# Antibody variants against a bacterial DUF4325 protein

The target is a DUF4325 domain-containing protein from bacteria, and the sequence shown may be a single domain of it. The site considered here spans strands, loops and helices, and mixes charged side chains with hydrophobic ones.

Target sequence: MKIDISKFGTTLISRPSGKEAFLAFKSNLVNIVKSETIELDFEKISVLAPAWADEFITPLVRIYGKKVLFLNTENPSVQATLNILKKSKES

The binder is an antibody Fv, made of heavy and light variable domains.

Starting design: VH: QVQLVQSGAEVKKPGSSVKVSCKASGYPFAFSSLHWVRQAPGQGLEWMGIIDVLLGSTYYNQRFKGRVTITADESTSTAYMELSSLRSEDTAVYYCARFFLSTKPRHYWGQGTLVTVSS VL: DIVMTQTPLSLSVTPGQPASISCRSSQSVLFDGVNTTLHWYLQKPGQSPQLLIYKVSNRASGVPDRFSGSGSGTDFTLKISRVEAEDVGVYYCMQSLKLPLTFGQGTKLEIK

A model of the two together, with the target as the first chain:
Amino acid sequence: MKIDISKFGTTLISRPSGKEAFLAFKSNLVNIVKSETIELDFEKISVLAPAWADEFITPLVRIYGKKVLFLNTENPSVQATLNILKKSKES
Amino acid sequence: QVQLVQSGAEVKKPGSSVKVSCKASGYPFAFSSLHWVRQAPGQGLEWMGIIDVLLGSTYYNQRFKGRVTITADESTSTAYMELSSLRSEDTAVYYCARFFLSTKPRHYWGQGTLVTVSS
Amino acid sequence: DIVMTQTPLSLSVTPGQPASISCRSSQSVLFDGVNTTLHWYLQKPGQSPQLLIYKVSNRASGVPDRFSGSGSGTDFTLKISRVEAEDVGVYYCMQSLKLPLTFGQGTKLEIK
């Protein structure tokens, strides 16, 4: 299943909006769980903040683990945020 | 300048394994996904699998029935594809590739690695 | 798996004449109601594949205007308005909606 992250906006900053996005997405998971993978597509993202990502990406990766793939992550804001999330899990 | 440089050609016997390397340069390797695609002589392209380097997540084409293992080493910016229990039908050119389909799509393929499986 | 079917499998064209290649998918390759994840590659003799057209109709950087893509649903077409000698090679359609990624069988273009 490929997920266009920009359906939640192109400037993804606040923790409350990230939590709302995850709760909205989670309600549809029954229809998505048939897929062997979950592909998060960041193609259209302009800004991704760690606070937003921690409420959406962190729980998704925790639930689905190795089934999650990140696509189109060349945007510097996306890379910085994903690196911060990775480092925070290692400490 | 993005480059994907693969290891050299190999000749293998049936039942053995092969491990092809793909060294990346010119972009942030840790934040990328790499694909492996093969092409038997005179035939079309066959997708083998993907690795997400940051997560270590992989997905394999079920046609290979668990014979494919894809790994990555961030410290050397190198991905590896291992194909086990080789058959003569596995004789092909093996490519690593980066598919980037954004508003400014870029694609990069390695030069290919010929693997010949013969008894 | 999404099966991609190309026709014809071989095409011999006089220089300066048009060429047309068809690709059909076994199911829709539309992503999220907006983007059709259908792409075209050219593999020139002795080379790795290279992107020609992405998302049905968008030319990749450096691709001449004589290449155009069209289609919708499950039916897609690549057209070359005036074939040149440098266009020789094998053309593949590919879908990127679902894993495994799948290619058409290829269409070999030759100059007559």
């Amino acid at each position: 299943m490929k997920i266009d992250i920009s359906k939640f906006g192109t400037t993804l900053i606040s923790r409350p909006s990230g939590k709302e996005a995850f709760l909205a997405f989670k309600s549809n998971l029954v229809n998505i769980v048939k897929s062997e993978t979950i592909e998060l597509d960041f193609e259209k993202i302009s800004v991704l903040a760690p606070a937003w990502a921690d409420e959406f990406i962190t729980p998704l990766v925790r639930i689905y683990g190795k089934k999650v793939l990140f696509l189109n992550t060349e945007n510097p804001s996306v890379q910085a945020t994903l690196n911060i999330l990775k480092k925070s899990k290692e400490s | 300048q993005v480059q994907l440089v693969q290891s050299g050609a190999e000749v293998k016997k049936p039942g053995s394994s092969v491990k092809v390397s793909c060294k990346a340069s010119g972009y942030p390797f840790a934040f990328s996904s790499l694909h492996w695609v093969r092409q038997a002589p005179g035939q079309g392209l066959e997708w083998m699998g993907i690795i997400d380097v940051l997560l270590g997540s992989t997905y394999y084409n079920q046609r290979f029935k668990g014979r494919v293992t894809i790994t990555a080493d961030e410290s050397t910016s190198t991905a590896y594809m291992e194909l086990s229990s080789l058959r003569s039908e596995d004789t092909a050119v093996y490519y690593c590739a980066r598919f980037f389909l954004s508003t400014k799509p870029r694609h990069y393929w390695g030069q290919g690695t010929l693997v010949t499986v013969s008894s | 798996d999404i099966v991609m079917t190309q026709t014809p499998l071989s095409l011999s064209v006089t220089p300066g004449q048009p060429a047309s290649i068809s690709c059909r998918s076994s199911q829709s390759v539309l992503f999220d109601g907006v983007n059709t994840t259908l792409h075209w590659y050219l593999q020139k003799p002795g080379q790795s594949p290279q992107l020609l057209i992405y998302k049905v109709s968008n030319r990749a950087s450096g691709v001449p205007d004589r290449f155009s893509g069209s289609g919708s649903g499950t039916d897609f077409t690549l057209k070359i308005s005036r074939v040149e000698a440098e266009d020789v090679g094998v053309y593949y359609c590919m879908q990127s909606l679902k894993l495994p990624l799948t290619f058409g069988q290829g269409t070999k273009l030759e100059i007559k």

Residues are numbered sequentially along each chain, not by an antibody numbering scheme. Each variant is made from, and compared with, the best design so far, called the parent. All structures and outcomes here are computed rather than measured, and real binding may differ.

## 1. Light Phe31Pro

What happens when proline replaces light Phe31, in CDR-L1?

Result: Computed binding goes down, and the starting design remains the parent. Proline removes an aromatic ring and restricts the backbone, but neither design has a reliable placement on the target, so contacts cannot explain the loss.

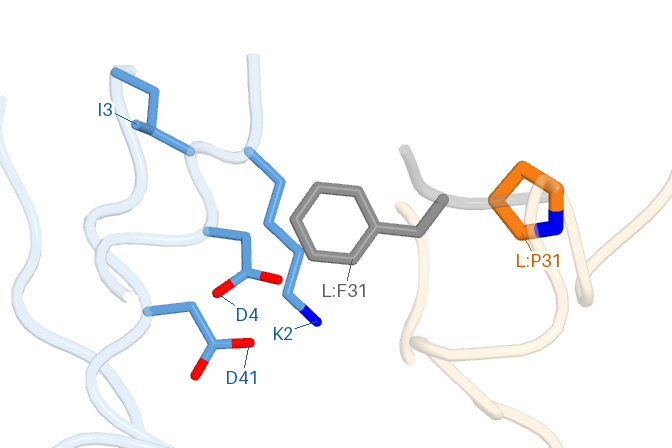
Light Phe31Pro, with the old side chain in gray, the new one in orange, and target Lys2, Ile3, Asp4 and Asp41 in blue. In every panel, a dashed line is a polar contact in that particular model; the discussion ignores those that don't recur across predictions.

## 2. Heavy Phe31Ser

How does the design respond to heavy Phe31Ser, in CDR-H1?

Result: It is predicted to bind worse, so phenylalanine stays. A large hydrophobic side chain becomes small and polar, though the pose is too uncertain, before and after, to identify a lost contact.

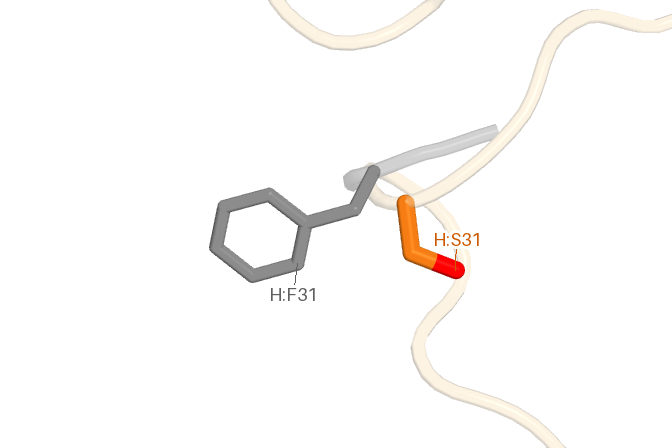
Heavy Phe31Ser, with the old binder laid onto the new pose and no target residue near enough to draw.

## 3. Heavy Ser33Phe

What does heavy Ser33Phe, which adds a ring to CDR-H1, do?

Result: The mutation brings a predicted loss and is dropped. The antibody still has no dependable position on the target, leaving the cause open.

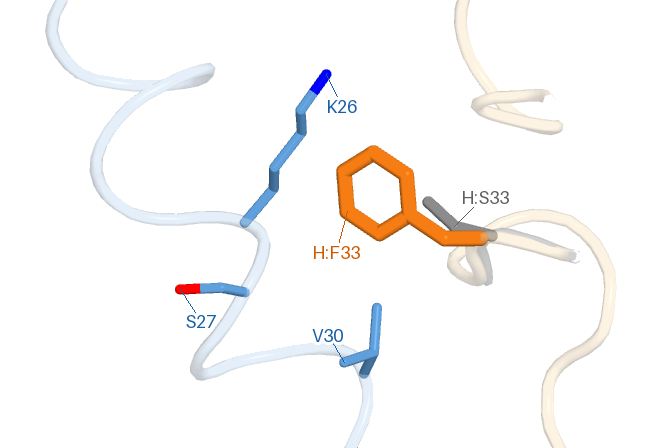
Heavy Ser33Phe near target Lys26, Ser27 and Val30, with the old binder laid onto the new pose.

## 4. Heavy Ser57Phe

In CDR-H2, what is the effect of heavy Ser57Phe?

Result: It is predicted to be damaging, and serine is kept. A hydroxyl gives way to a bulky nonpolar ring, but neither modelled complex is trustworthy enough to interpret.

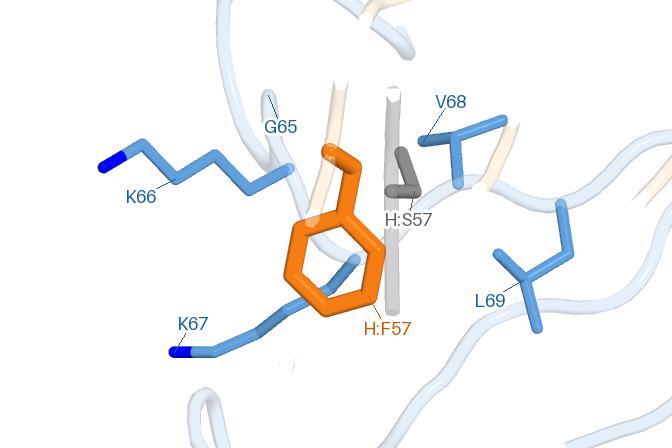
Heavy Ser57Phe beside target Gly65 through Leu69.

## 5. Heavy Ser57Trp

How does tryptophan, the largest side chain, fare at heavy position 57?

Result: Computed binding falls, so the parent is unchanged. With both poses unsettled, no particular interaction can be blamed.

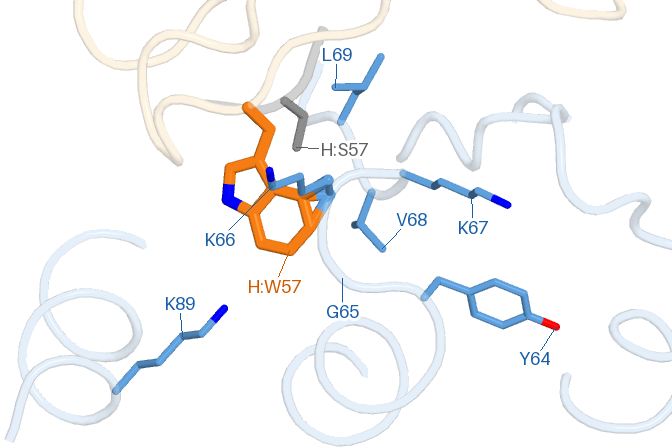
Heavy Ser57Trp with target Tyr64 through Leu69 and Lys89.

## 6. Heavy Pro28Tyr

What follows from heavy Pro28Tyr, in CDR-H1?

Result: This variant is predicted to bind worse and is set aside. Losing proline may loosen the loop, although there is no reliable pose against which to check that idea.

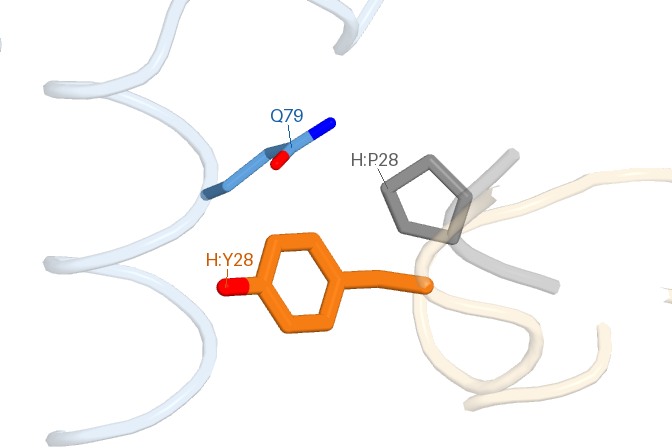
Heavy Pro28Tyr next to target Gln79.

## 7. Heavy Asp52Ser

What happens when heavy Asp52Ser removes a negative charge from CDR-H2?

Result: There is a large predicted gain, and this variant becomes the parent. The previously ill-defined complex now has a credible pose, in which heavy Ser52 rests against target Leu69 and hydrogen bonds to the backbone of target Phe70. A small neutral hydroxyl probably suits this hydrophobic strand better than a carboxylate, which is costly to remove from water.

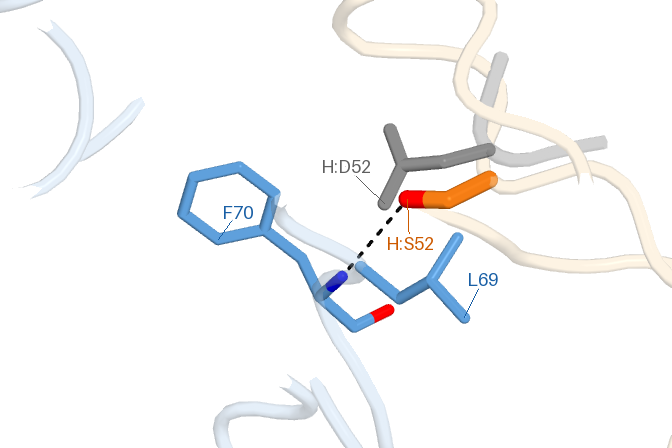
Heavy Asp52Ser with target Leu69 and Phe70.

## 8. Heavy Phe100Thr and light Thr37Tyr

What is the joint effect of heavy Phe100Thr, in CDR-H3, and light Thr37Tyr, in CDR-L1?

Result: Computed binding goes up, and both mutations are carried forward. Heavy Thr100 lies against target Glu74, as phenylalanine did. Light Tyr37 reaches target Lys2, whereas threonine had no consistent partner, but the backbone of light Ser96 loses its hydrogen bond to that lysine. A polar neighbor for the glutamate and a ring against the lysine could each help, and their contributions cannot be separated.

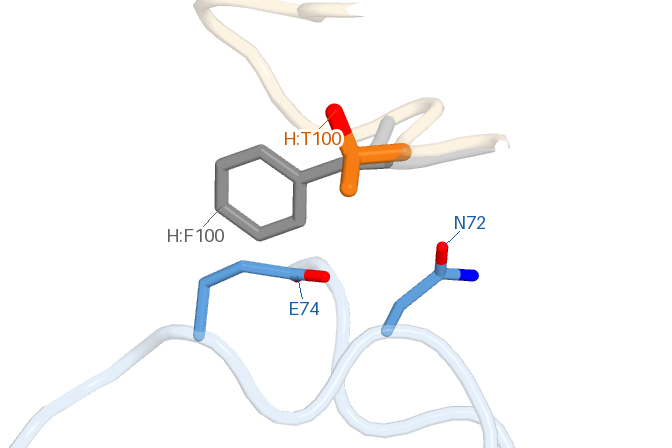
Heavy Phe100Thr with target Asn72 and Glu74.

## 9. Heavy Ser52Phe

How does phenylalanine compare with serine at heavy position 52?

Result: It is predicted to destabilize the complex severely, so serine stays. The ring touches target Leu69 and Leu71, but the hydrogen bond to the target Phe70 backbone disappears, as does one between the heavy Leu101 backbone and target Asn72. The added bulk may keep the loops from seating closely.

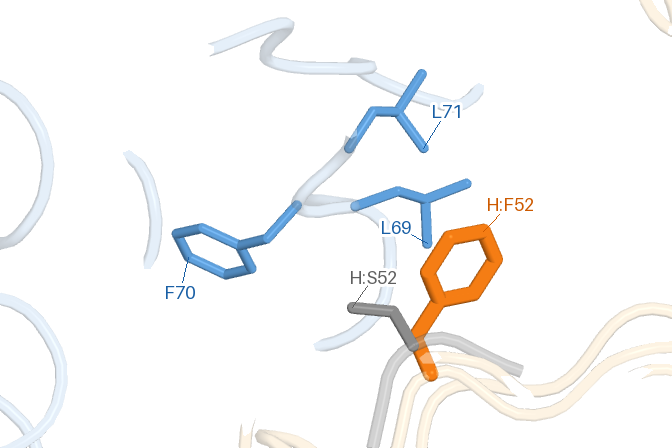
Heavy Ser52Phe with target Leu69, Phe70 and Leu71.

## 10. Heavy Ser102Tyr

What does heavy Ser102Tyr do in CDR-H3?

Result: The mutation is predicted to be advantageous and joins the parent. Serine only grazes target Glu43 and Glu74, while tyrosine lies against target Glu74 and Asn75 and hydrogen bonds to the latter. Its length and polar tip seem to suit this polar loop.

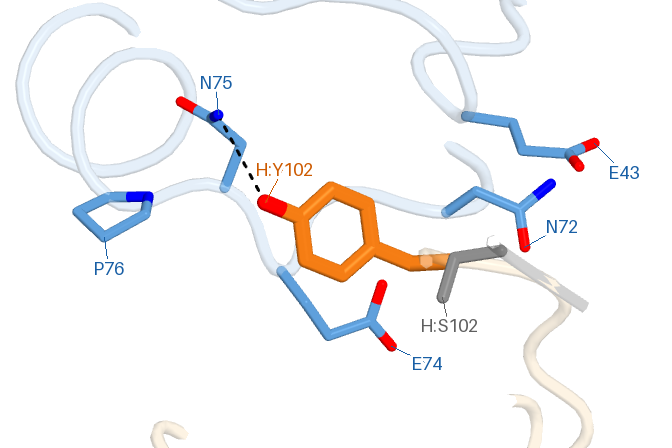
Heavy Ser102Tyr among target Glu43, Asn72, Glu74, Asn75 and Pro76.

## 11. Light Asn35Asp

What comes of adding a negative charge to CDR-L1 with light Asn35Asp?

Result: Computed binding is about the same, and the parent keeps asparagine. A glancing contact with target Lys44 becomes a salt bridge. The attraction may be offset by the cost of drawing both charges away from water.

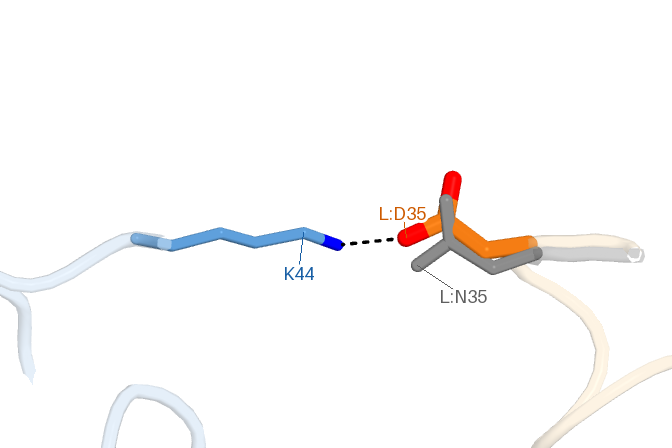
Light Asn35Asp beside target Lys44.

## 12. Heavy Ser57Trp

How does heavy Ser57Trp fare in the current parent?

Result: The predicted loss is large, and the mutation is rejected. Heavy Ser57 sits against target Lys66 and hydrogen bonds to the backbone of target Lys66 and Val68. With tryptophan, the antibody can no longer be placed reliably, which suggests that the ring does not fit so near the target backbone.

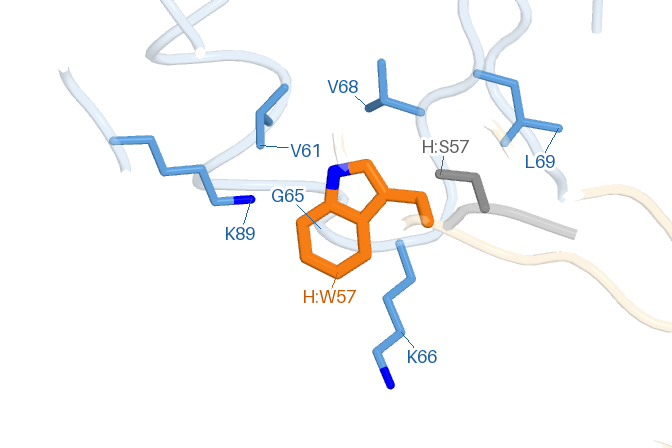
Heavy Ser57Trp with target Val61, Gly65, Lys66, Val68, Leu69 and Lys89.

## 13. Heavy Tyr102Phe

What happens when heavy Tyr102Phe takes the hydroxyl off this CDR-H3 ring?

Result: Computed binding goes down, so tyrosine is retained. Phenylalanine still meets target Glu74 and Asn75 and adds contact with target Glu43, but the hydrogen bond to Asn75 is gone. That bond probably accounts for part of tyrosine's value.

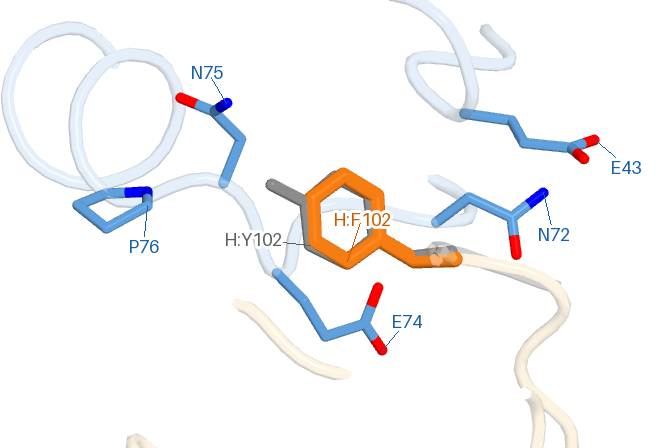
Heavy Tyr102Phe among target Glu43, Asn72, Glu74, Asn75 and Pro76.

## 14. Heavy Ser57Tyr and light Asn35Tyr

How do heavy Ser57Tyr and light Asn35Tyr perform together?

Result: The variant is predicted to bind far worse, and neither mutation is kept. The parent's backbone hydrogen bonds from heavy Ser57, and the faint touch of light Asn35 on target Lys44, give way to an uncertain pose. The other substitutions at heavy position 57 make it the likelier cause, but this pair cannot establish that.

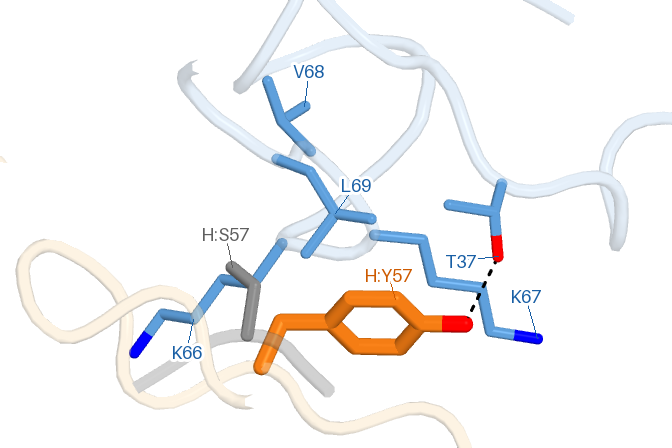
Heavy Ser57Tyr with target Thr37 and Lys66 through Leu69.

## 15. Heavy Leu101Thr and heavy Tyr102Lys

What is the effect of combining heavy Leu101Thr and heavy Tyr102Lys in CDR-H3?

Result: The pair is predicted to be damaging, and the parent stands. Like leucine, heavy Thr101 contacts target Glu43 and hydrogen bonds to target Asn72, which it now also leans on. Heavy Lys102 still touches target Glu74, without a salt bridge, but loses tyrosine's packing and hydrogen bond with target Asn75. That loss is a plausible cause, although neither mutation is tested alone.

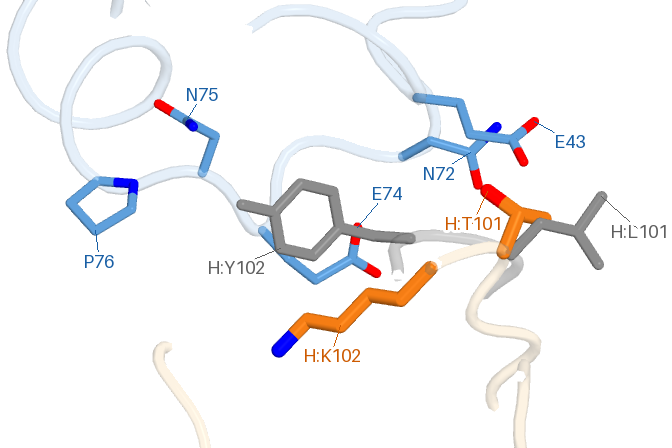
Heavy Leu101Thr and Tyr102Lys with target Glu43, Asn72, Glu74, Asn75 and Pro76.

## 16. Heavy Leu101Ser

How does the design respond to serine in place of heavy Leu101?

Result: The change is predicted to be tolerated, with no clear gain, so leucine stays. Serine preserves the contact with target Glu43 and adds a hydrogen bond to it, while its backbone still bonds to target Asn72. That backbone interaction may matter more than the side chain.

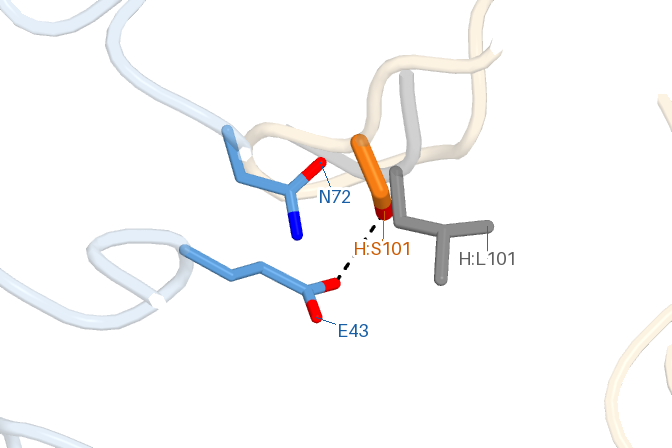
Heavy Leu101Ser with target Glu43 and Asn72.

## 17. Heavy Ser57Met

What does flexible methionine do in place of heavy Ser57?

Result: Computed binding drops sharply, and serine is kept. Methionine spreads over target Lys66, Lys67 and Val68, and heavy Ser33 gains a hydrogen bond to the target Phe70 backbone. However, the bonds from heavy Ser57 to the target backbone are lost, and broader packing apparently cannot replace them.

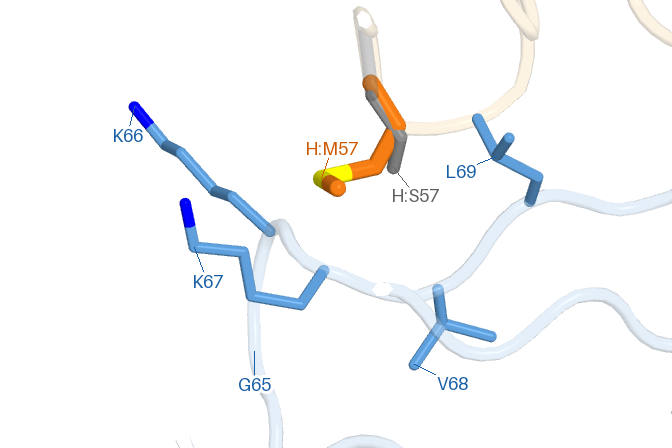
Heavy Ser57Met beside target Gly65 through Leu69.

## 18. Heavy Ser52Phe and light Leu99Gln

What happens when heavy Ser52Phe is paired with light Leu99Gln, in CDR-L3?

Result: A large predicted loss follows, and both mutations are discarded. Heavy Phe52 touches target Phe70 but gives up serine's hydrogen bond and its contact with target Leu69. Heavy Ile50 now meets that leucine and heavy Ser33 bonds to the target Phe70 backbone, while heavy Leu54 loses contact with Phe70. Light Gln99 lies against target Glu39, as leucine did. Heavy Ser52Phe alone is strongly damaging in the prediction for variant 9, so it could explain this outcome, and the glutamine's own effect is unknown.

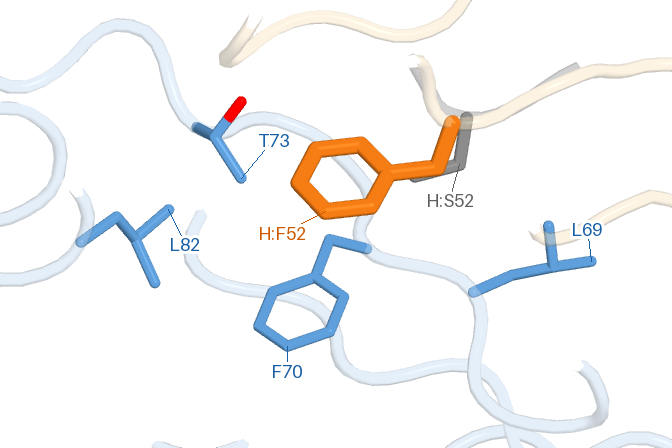
Heavy Ser52Phe with target Leu69, Phe70, Thr73 and Leu82.

## The best design and what the target favors

Variant 10 is the best overall and is predicted to bind far better than the start, with a confidently modelled interface. It carries heavy Asp52Ser, Phe100Thr and Ser102Tyr, plus light Thr37Tyr.

Final design: VH: QVQLVQSGAEVKKPGSSVKVSCKASGYPFAFSSLHWVRQAPGQGLEWMGIISVLLGSTYYNQRFKGRVTITADESTSTAYMELSSLRSEDTAVYYCARFTLYTKPRHYWGQGTLVTVSS VL: DIVMTQTPLSLSVTPGQPASISCRSSQSVLFDGVNTYLHWYLQKPGQSPQLLIYKVSNRASGVPDRFSGSGSGTDFTLKISRVEAEDVGVYYCMQSLKLPLTFGQGTKLEIK

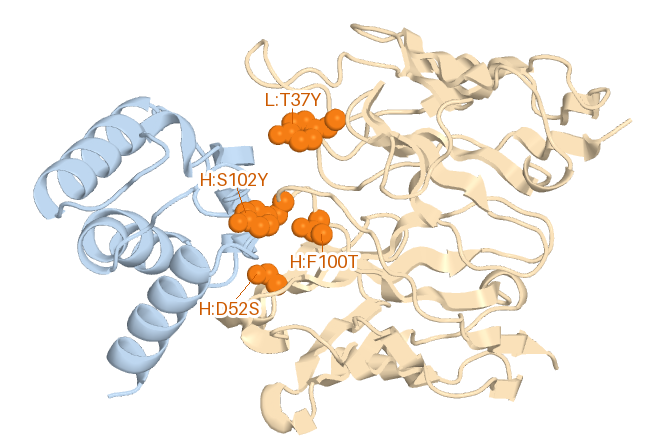
The whole final complex, with the target in pale blue, the binder in pale orange and side chains that differ from the start as orange spheres.

The predictions most strongly favor small, neutral hydrogen bonding side chains at heavy positions 52 and 57, where serines engage the backbone of target Lys66, Val68 and Phe70. Nearby, hydrophobic heavy Leu54 and Leu55, neither of them varied, cover target Val61, Phe70 and Leu82 between them. Heavy Pro28 and Phe31 rest on the target helix around Gln79.

In CDR-H3, the predictions favor a ring with a hydroxyl at heavy position 102, facing target Asn75. Heavy position 101 accepts leucine or serine, and heavy Thr100 hydrogen bonds to target Glu74, though its benefit is seen only together with light Tyr37. Light Phe31 and Tyr37 place rings against target Lys2. Modelled salt bridges, untested by mutation, join heavy Arg98 to target Glu74, heavy framework Glu74 to target Lys86, and light Lys55 to target Glu43.

The predictions disfavor aspartate or phenylalanine at heavy position 52, large side chains at heavy position 57, and loss of the hydroxyl from heavy Tyr102. On this target, they favor preserving the close hydrogen bonds to the backbone over trading them for extra packing.